# Substitutions in a minibinder modelled against a Burkholderiaceae head decoration protein

## The starting interface

The starting design was a 64-residue minibinder of four helices, modelled on a head decoration protein from Burkholderiaceae.

Target sequence: MDFYPQNDPNLADPYQAFSTEAGYTPDQLVVSGDVHFVEVYLTSGVVYVRGDLLSFDAATNTVNTVAAGSGADARFICPSNLTAAQSTTHAAGKYLLQVYSEGDFNELAITTQGAPVSAADLLAAKGALNAAGNVRLRKMT

Starting design: SPSPEERAVRLYRRNPDAALQMVDYAAKSPEGREMLRRLLDLLERRYPGKKYRPLRSVVRAQLA

Backbone model:
Amino acid sequence: MDFYPQNDPNLADPYQAFSTEAGYTPDQLVVSGDVHFVEVYLTSGVVYVRGDLLSFDAATNTVNTVAAGSGADARFICPSNLTAAQSTTHAAGKYLLQVYSEGDFNELAITTQGAPVSAADLLAAKGALNAAGNVRLRKMT
Amino acid sequence: SPSPEERAVRLYRRNPDAALQMVDYAAKSPEGREMLRRLLDLLERRYPGKKYRPLRSVVRAQLA
Repeated sequence: MDFYPQNDPNLADPYQAFSTEAGYTPDQLVVSGDVHFVEVYLTSGVVYVRGDLLSFDAATNTVNTVAAGSGADARFICPSNLTAAQSTTHAAGKYLLQVYSEGDFNELAITTQGAPVSAADLLAAKGALNAAGNVRLRKMT
Repeated sequence: SPSPEERAVRLYRRNPDAALQMVDYAAKSPEGREMLRRLLDLLERRYPGKKYRPLRSVVRAQLA
């Protein structure tokens, strides 16, 4: 079982130190096991949402979000929320962000541009990700 | 007695995904953003290697 703050009191303190809101509960994006990252550039001005399917341009080492209807473009999973201003600043500075390149991810937590993934996009994304390798979308069981 | 930023490093060591969620949560408040500044300073000074690079990069992106 992975360590999450609600399951390990020694890990809860960072959340509690900054919680002014009731009821924070960590999401269930990662199903189990280890995750791996790759370094990529961001597309300027793009909003990134944790759980987003990401497309990848190998020629520029750059990711973008996958729009609804484009599930077959999926290559990586976004671990973090970034605003358009943050992605603009980060891209302009040529900073690399780490995105999930390997692991088992909860198919119910996956999004297209922040919206819950459709059944059609989920099927297409599974096909693309299985062909590419190391990212697996599955149920939490 | 460990500081919040040291506890964040310990969280990352045990569960990277949980630590990245904590970063997203902390970025929502002035107090959390101040902790993230201290965390970035700690990571750059004491944890500069590849092992913590995903945490450093996400914290840097949030503070940008």

Binder helix 2 ran across target Tyr15, Asp27, Phe37, Arg50 and Asn81. Helix 4 lay against target Glu39, Ser80, His90 and Gln98, while helices 1 and 3 met the target's N-terminal region. All structures and effects on binding described here were computed, not measured. Each candidate was compared with the working design, the best one found up to that point.

## Helix 1 and the ends of helix 2

K28E was expected to reduce affinity greatly. Binder Lys28, in helix 2, had made no consistent contact with the target, yet the glutamate variant could not be placed with confidence. The contacts did not explain the loss.

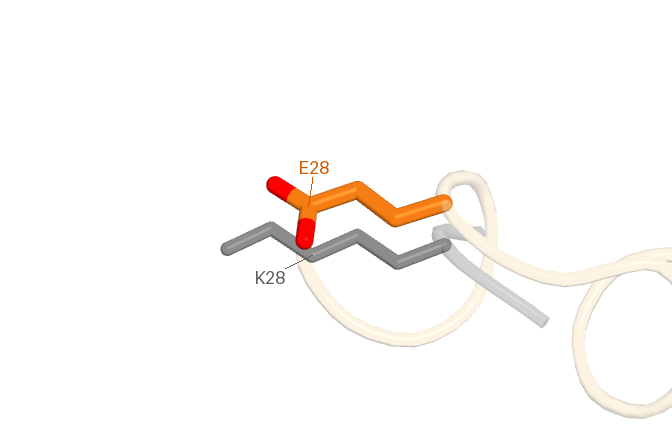
The K28E site, with no target residue near enough to draw; close-ups show the old side chain in gray, the new in orange and target residues in blue. Here and below, any dashes link polar atoms that lie close in one sampled model; some don't hold up in repeat predictions, and the text doesn't count them.

The pair R10D and D17I also scored far below the working design, with no reliable pose. Arg10, in helix 1, had no regular partner. Asp17, in helix 2, lay near the like-charged target Asp27, but formed a salt bridge with target Arg50 and a hydrogen bond to target Tyr100. Isoleucine can make neither bond, a plausible cost, although the two substitutions were not separated.

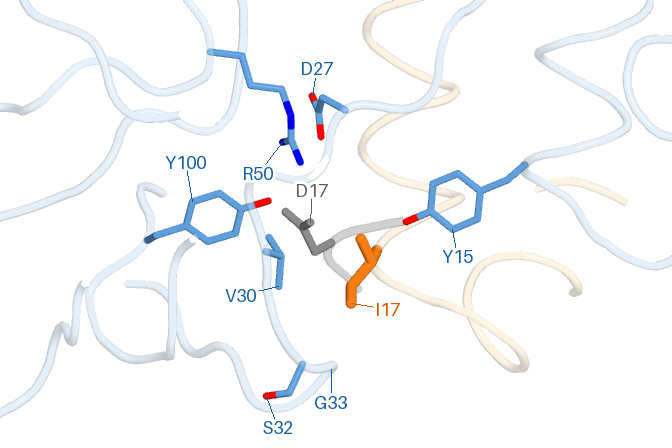
D17I with target Asp27, Val30, Arg50 and Tyr100.

With A18G, predicted binding was sharply reduced, and the binder's placement became uncertain. Ala18, in helix 2, had hydrogen-bonded to target Tyr15 through its backbone. Glycine retains those atoms, so its greater flexibility may instead have loosened this turn of the helix.

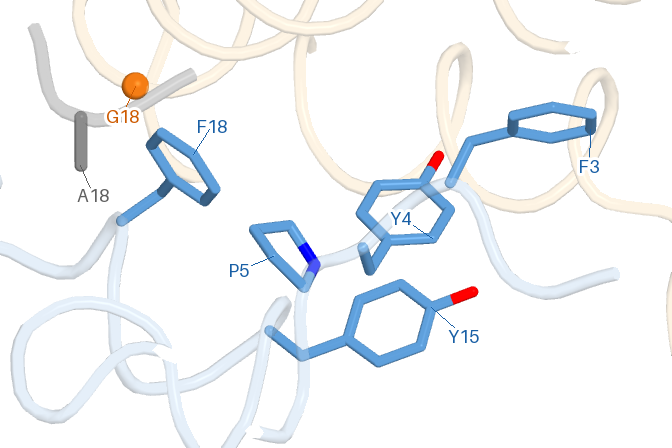
A18G with target Tyr4, Tyr15 and Phe18.

R10V alone made the binder much less likely to bind, by the model, and gave no dependable complex. Since binder Arg10 lacked a steady target contact, the interface offered no explanation. The result did caution against blaming the earlier double substitution on D17I alone.

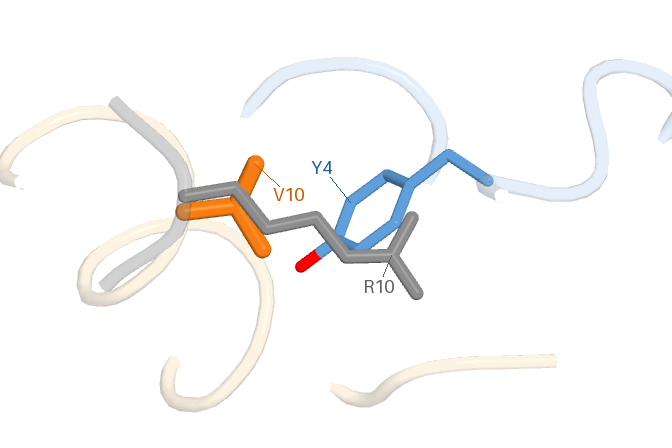
R10V near target Tyr4.

A8L with R14Y, both in helix 1, was computed to be unfavorable. Ala8 had only grazed target Pro14, whereas Leu8 packed on target Phe18; Tyr14 gave up the contact of Arg14 with target Leu11. The pose shifted, and binder Gln21 and Asp24 lost their packing on target Pro26 and Asn81, respectively. The new hydrophobic contacts may not have compensated for disturbing helix 2.

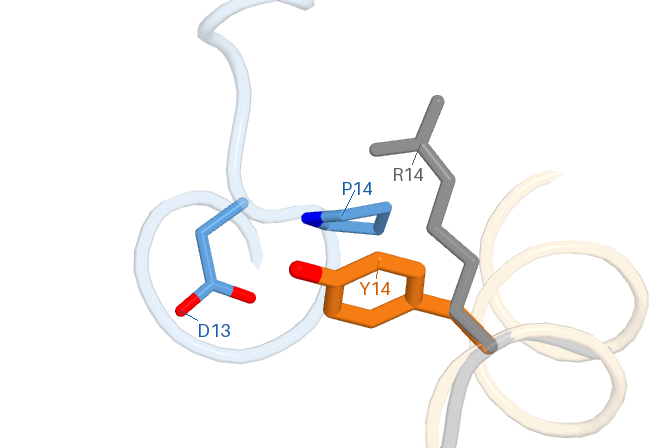
R14Y with target Asp13 and Pro14, the old binder superposed on the new pose.

## Helix 3 and the face of helix 2

A19G combined with M35L was expected to enhance affinity greatly, and this candidate became the working design. Position 19, in helix 2, had no steady target contact as either residue. In helix 3, Met35 had rested on target Phe18, while Leu35 rested on target Pro14. Elsewhere, binder Asp24 and Gln62 gained hydrogen bonds to target Ser80, and packing on target Pro79 and Tyr95 was lost. A subtle reseating of the helices may have improved the polar fit, but neither substitution could be credited alone.

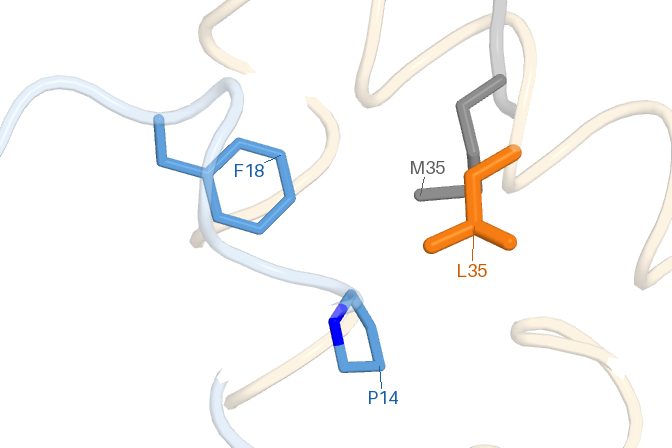
M35L with target Pro14 and Phe18.

L20Q with E31D scored far below the new working design and could not be positioned reliably. Leu20, in helix 2, had packed on target Phe37, and Glu31, in helix 3, on target Ala17. A polar amide is a poor replacement for leucine against an aromatic ring, though the shorter acid at position 31 may also have contributed.

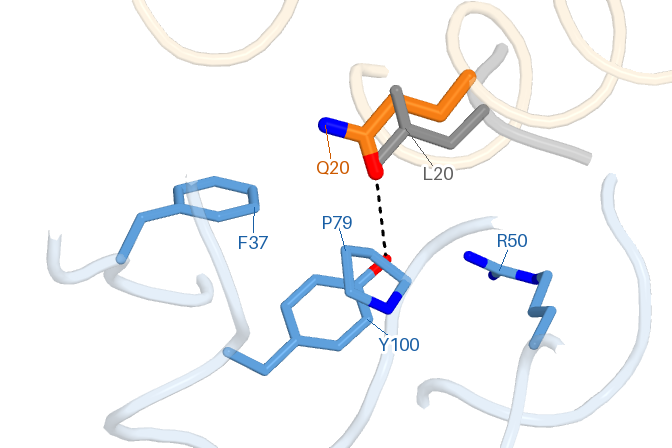
L20Q with target Phe37, Arg50, Pro79 and Tyr100.

D24R was computed to be strongly unfavorable, leaving no trustworthy pose. Binder Asp24 had hydrogen-bonded to target Ser80 and Asn81, including the Asn81 backbone. A short carboxylate suits the donors of such a loop. Arginine, long and itself a donor, probably could not reproduce these bonds, and would bring positive charge near target Arg50.

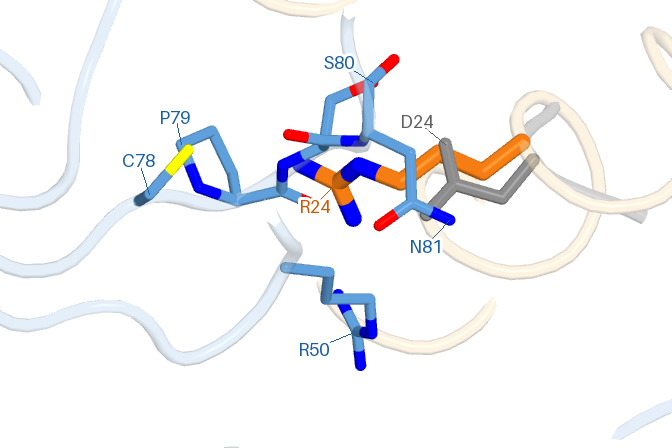
D24R with target Arg50, Ser80 and Asn81, the variant superposed on the earlier pose.

Predicted binding was also greatly reduced by Q21N. Binder Gln21 had packed on target Arg50 and hydrogen-bonded to the backbone of target Asp27; asparagine, one methylene shorter, kept only the packing. The pose moved, breaking the bonds from binder Asp24 and Gln62 to target Ser80 and from binder Ser57 to the target Gln98 backbone. The amide's reach appeared to matter for seating the whole binder.

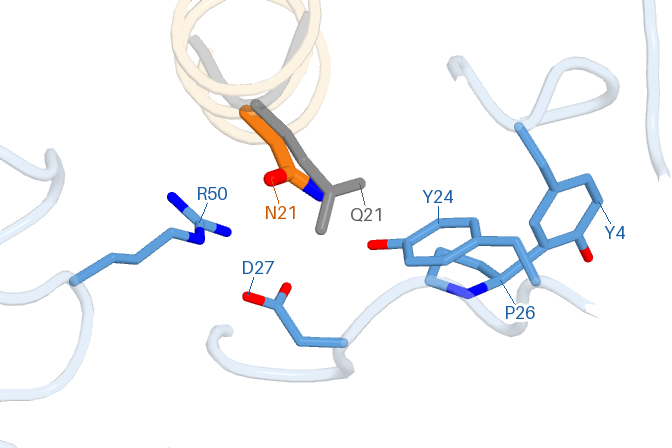
Q21N with target Pro26, Asp27 and Arg50.

K28Y left the binder far less likely to bind, by the model. As with glutamate at this helix 2 position, no convincing complex emerged, and again Lys28 had no persistent target contact whose loss could account for it.

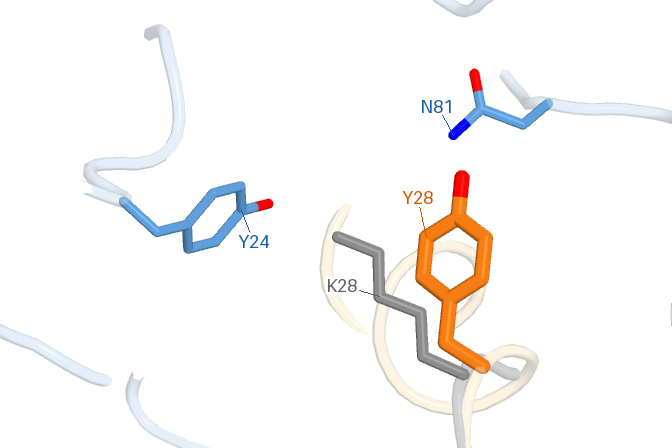
K28Y with target Tyr24 and Asn81, the variant superposed on the earlier pose.

## Helix 2 and the target's aromatic residues

Predicted binding was essentially unchanged by A18L, which was not retained. Binder Ala18 had packed on target Tyr4 in the working design, while leucine met target Pro26 in a shifted pose. Binder Gln21 and Arg60 gained packing on target Asp27 and Tyr95, respectively, to no net benefit. Alanine and leucine both favor helices, which may explain why they were tolerated where glycine had not been.

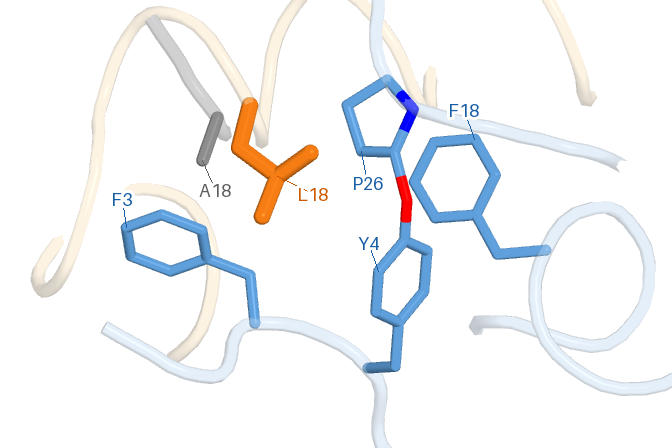
A18L with target Tyr4, Phe18 and Pro26.

Y25F was expected to reduce affinity. Both rings at this helix 2 position packed on target Phe18 and Tyr24, and binder Met22 even gained a contact with target Pro14. The hydroxyl thus seemed useful, although the contacts did not show why.

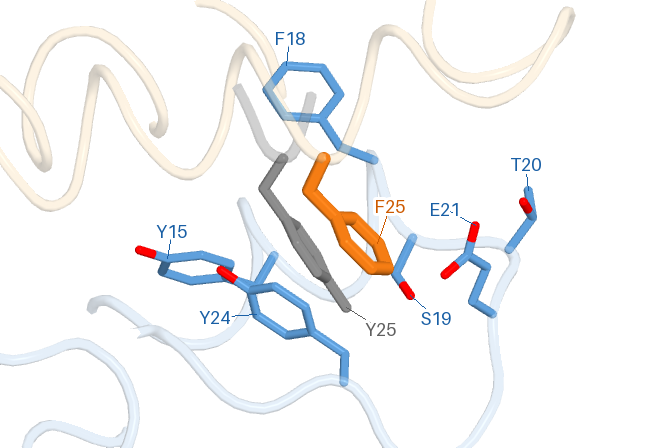
Y25F with target Phe18, Ser19 and Tyr24.

S3P with K28Q scored level with the working design and was set aside. Neither position 3, in the N-terminal loop, nor position 28 engaged the target steadily before or after, though binder Leu35 picked up target Phe18. At least alongside Pro3, position 28 did not need a positive charge, so loss of charge alone was unlikely to explain the glutamate and tyrosine results.

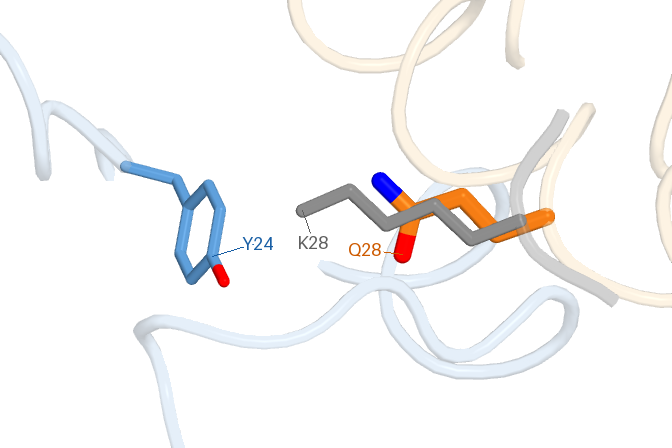
K28Q near target Tyr24.

With P16V, predicted binding was improved, and the substitution was carried into the working design. Pro16, at the start of helix 2, had touched target Phe37 in the starting design but no longer held a steady contact. Valine packed on both Val35 and Phe37 of the target. Its branched nonpolar side chain probably suited this strand surface, extending the patch already covered by binder Leu20.

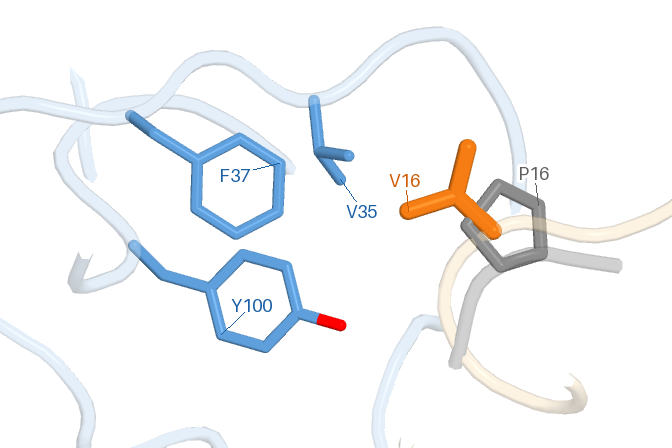
P16V with target Val35, Phe37 and Tyr100.

## Helices 1 and 3

R14E was computed to be neutral and was not kept. Arg14, in helix 1, by then had no regular target partner, and glutamate merely brushed target Phe3, while binder Leu35 regained contact with target Pro14. Tolerance of a charge reversal suggested that this position contributed little in this pose.

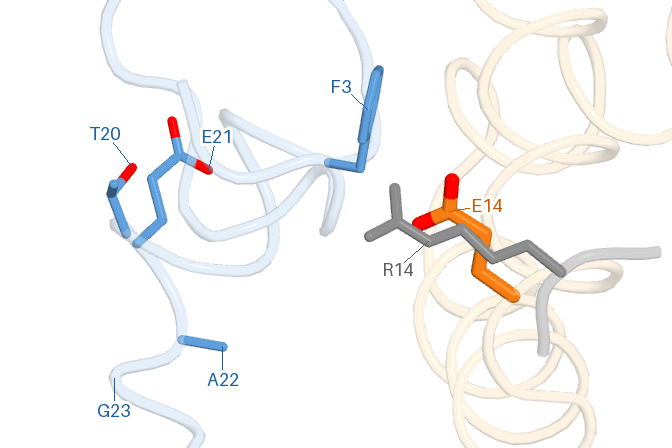
R14E with target Phe3, Thr20 and Glu21.

E5K scored far below the working design. Neither residue at this helix 1 position contacted the target consistently, but the pose shifted. Binder Val16 lost target Val35 and, along with binder Leu20, came to lie on target Tyr15, while binder Gln21 met target Tyr24. The effect was presumably indirect, perhaps through altered charge interactions within the binder.

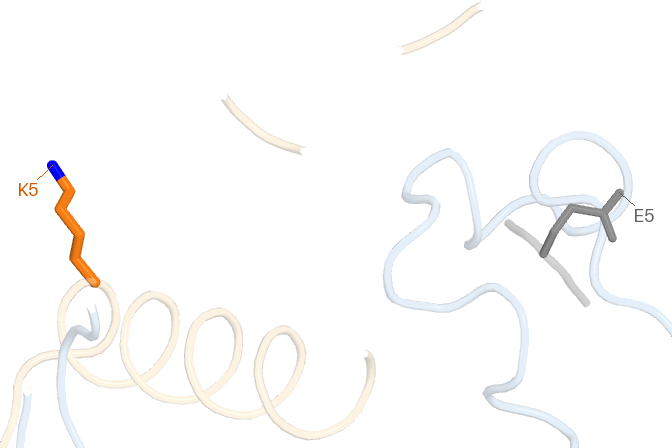
The E5K site, with the old binder superposed on the new pose and no target residue near enough to draw.

E31A made the binder about as likely to bind as before, by the model, and was not adopted. Neither glutamate nor alanine at this helix 3 position held a target contact. The side chain's apparent dispensability pointed toward L20Q as the costlier half of the earlier pair, though aspartate itself was never tested alone.

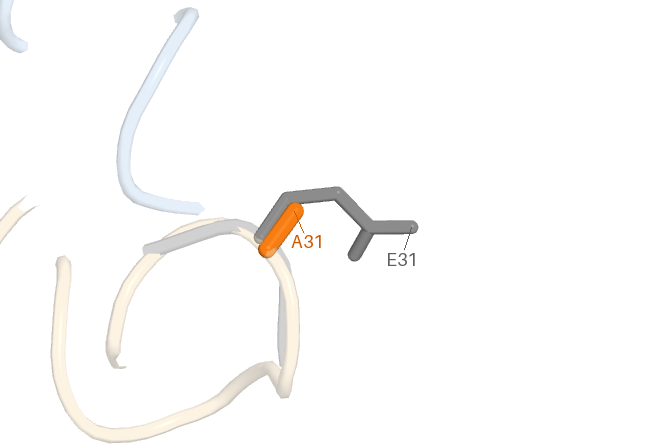
The E31A site, with the old binder superposed on the new pose and no target residue near enough to draw.

## The complete interface

The best design carried P16V, A19G and M35L. It scored far above the starting design, and its interface was predicted with confidence.

Final design: SPSPEERAVRLYRRNVDAGLQMVDYAAKSPEGRELLRRLLDLLERRYPGKKYRPLRSVVRAQLA

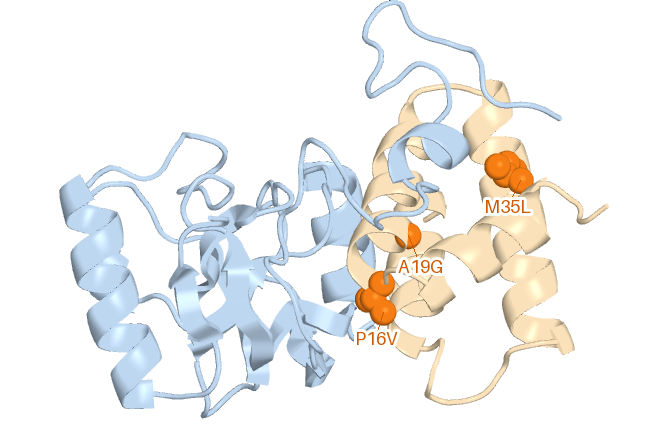
The whole final complex, with the target in pale blue, the binder in pale orange and side chains that differ from the start as orange spheres.

The predictions favored a helix 2 that paired nonpolar packing with polar groups of the proper length. Aliphatic side chains at binder positions 16 and 20 covered target Phe37, with Val16 also reaching target Val35. Binder Asp17 supplied a carboxylate for target Arg50 and Tyr100, and Asp24 another for target Ser80 and Asn81. Glutamine was preferred to asparagine at binder position 21, against target Arg50, and binder Met22 covered target Phe18.

Helix 4, never varied, supplied the rest. Binder Arg53 formed a salt bridge with target Glu39, and Ser57 hydrogen-bonded to the backbone of target Gln98. Binder Pro54, Val58 and Ala61 packed on target Phe37, Ser80 and His90, respectively, while binder Gln62 bonded to target Ser80, Asn81 and Gln86.

The predictions argued against arginine at binder position 24, glycine at 18 and phenylalanine at 25 and, less directly, against removing the acid at 17 or making 20 polar. They also disfavored lysine at 5, valine at 10 and glutamate or tyrosine at 28, so a position without target contacts could not be assumed free to change.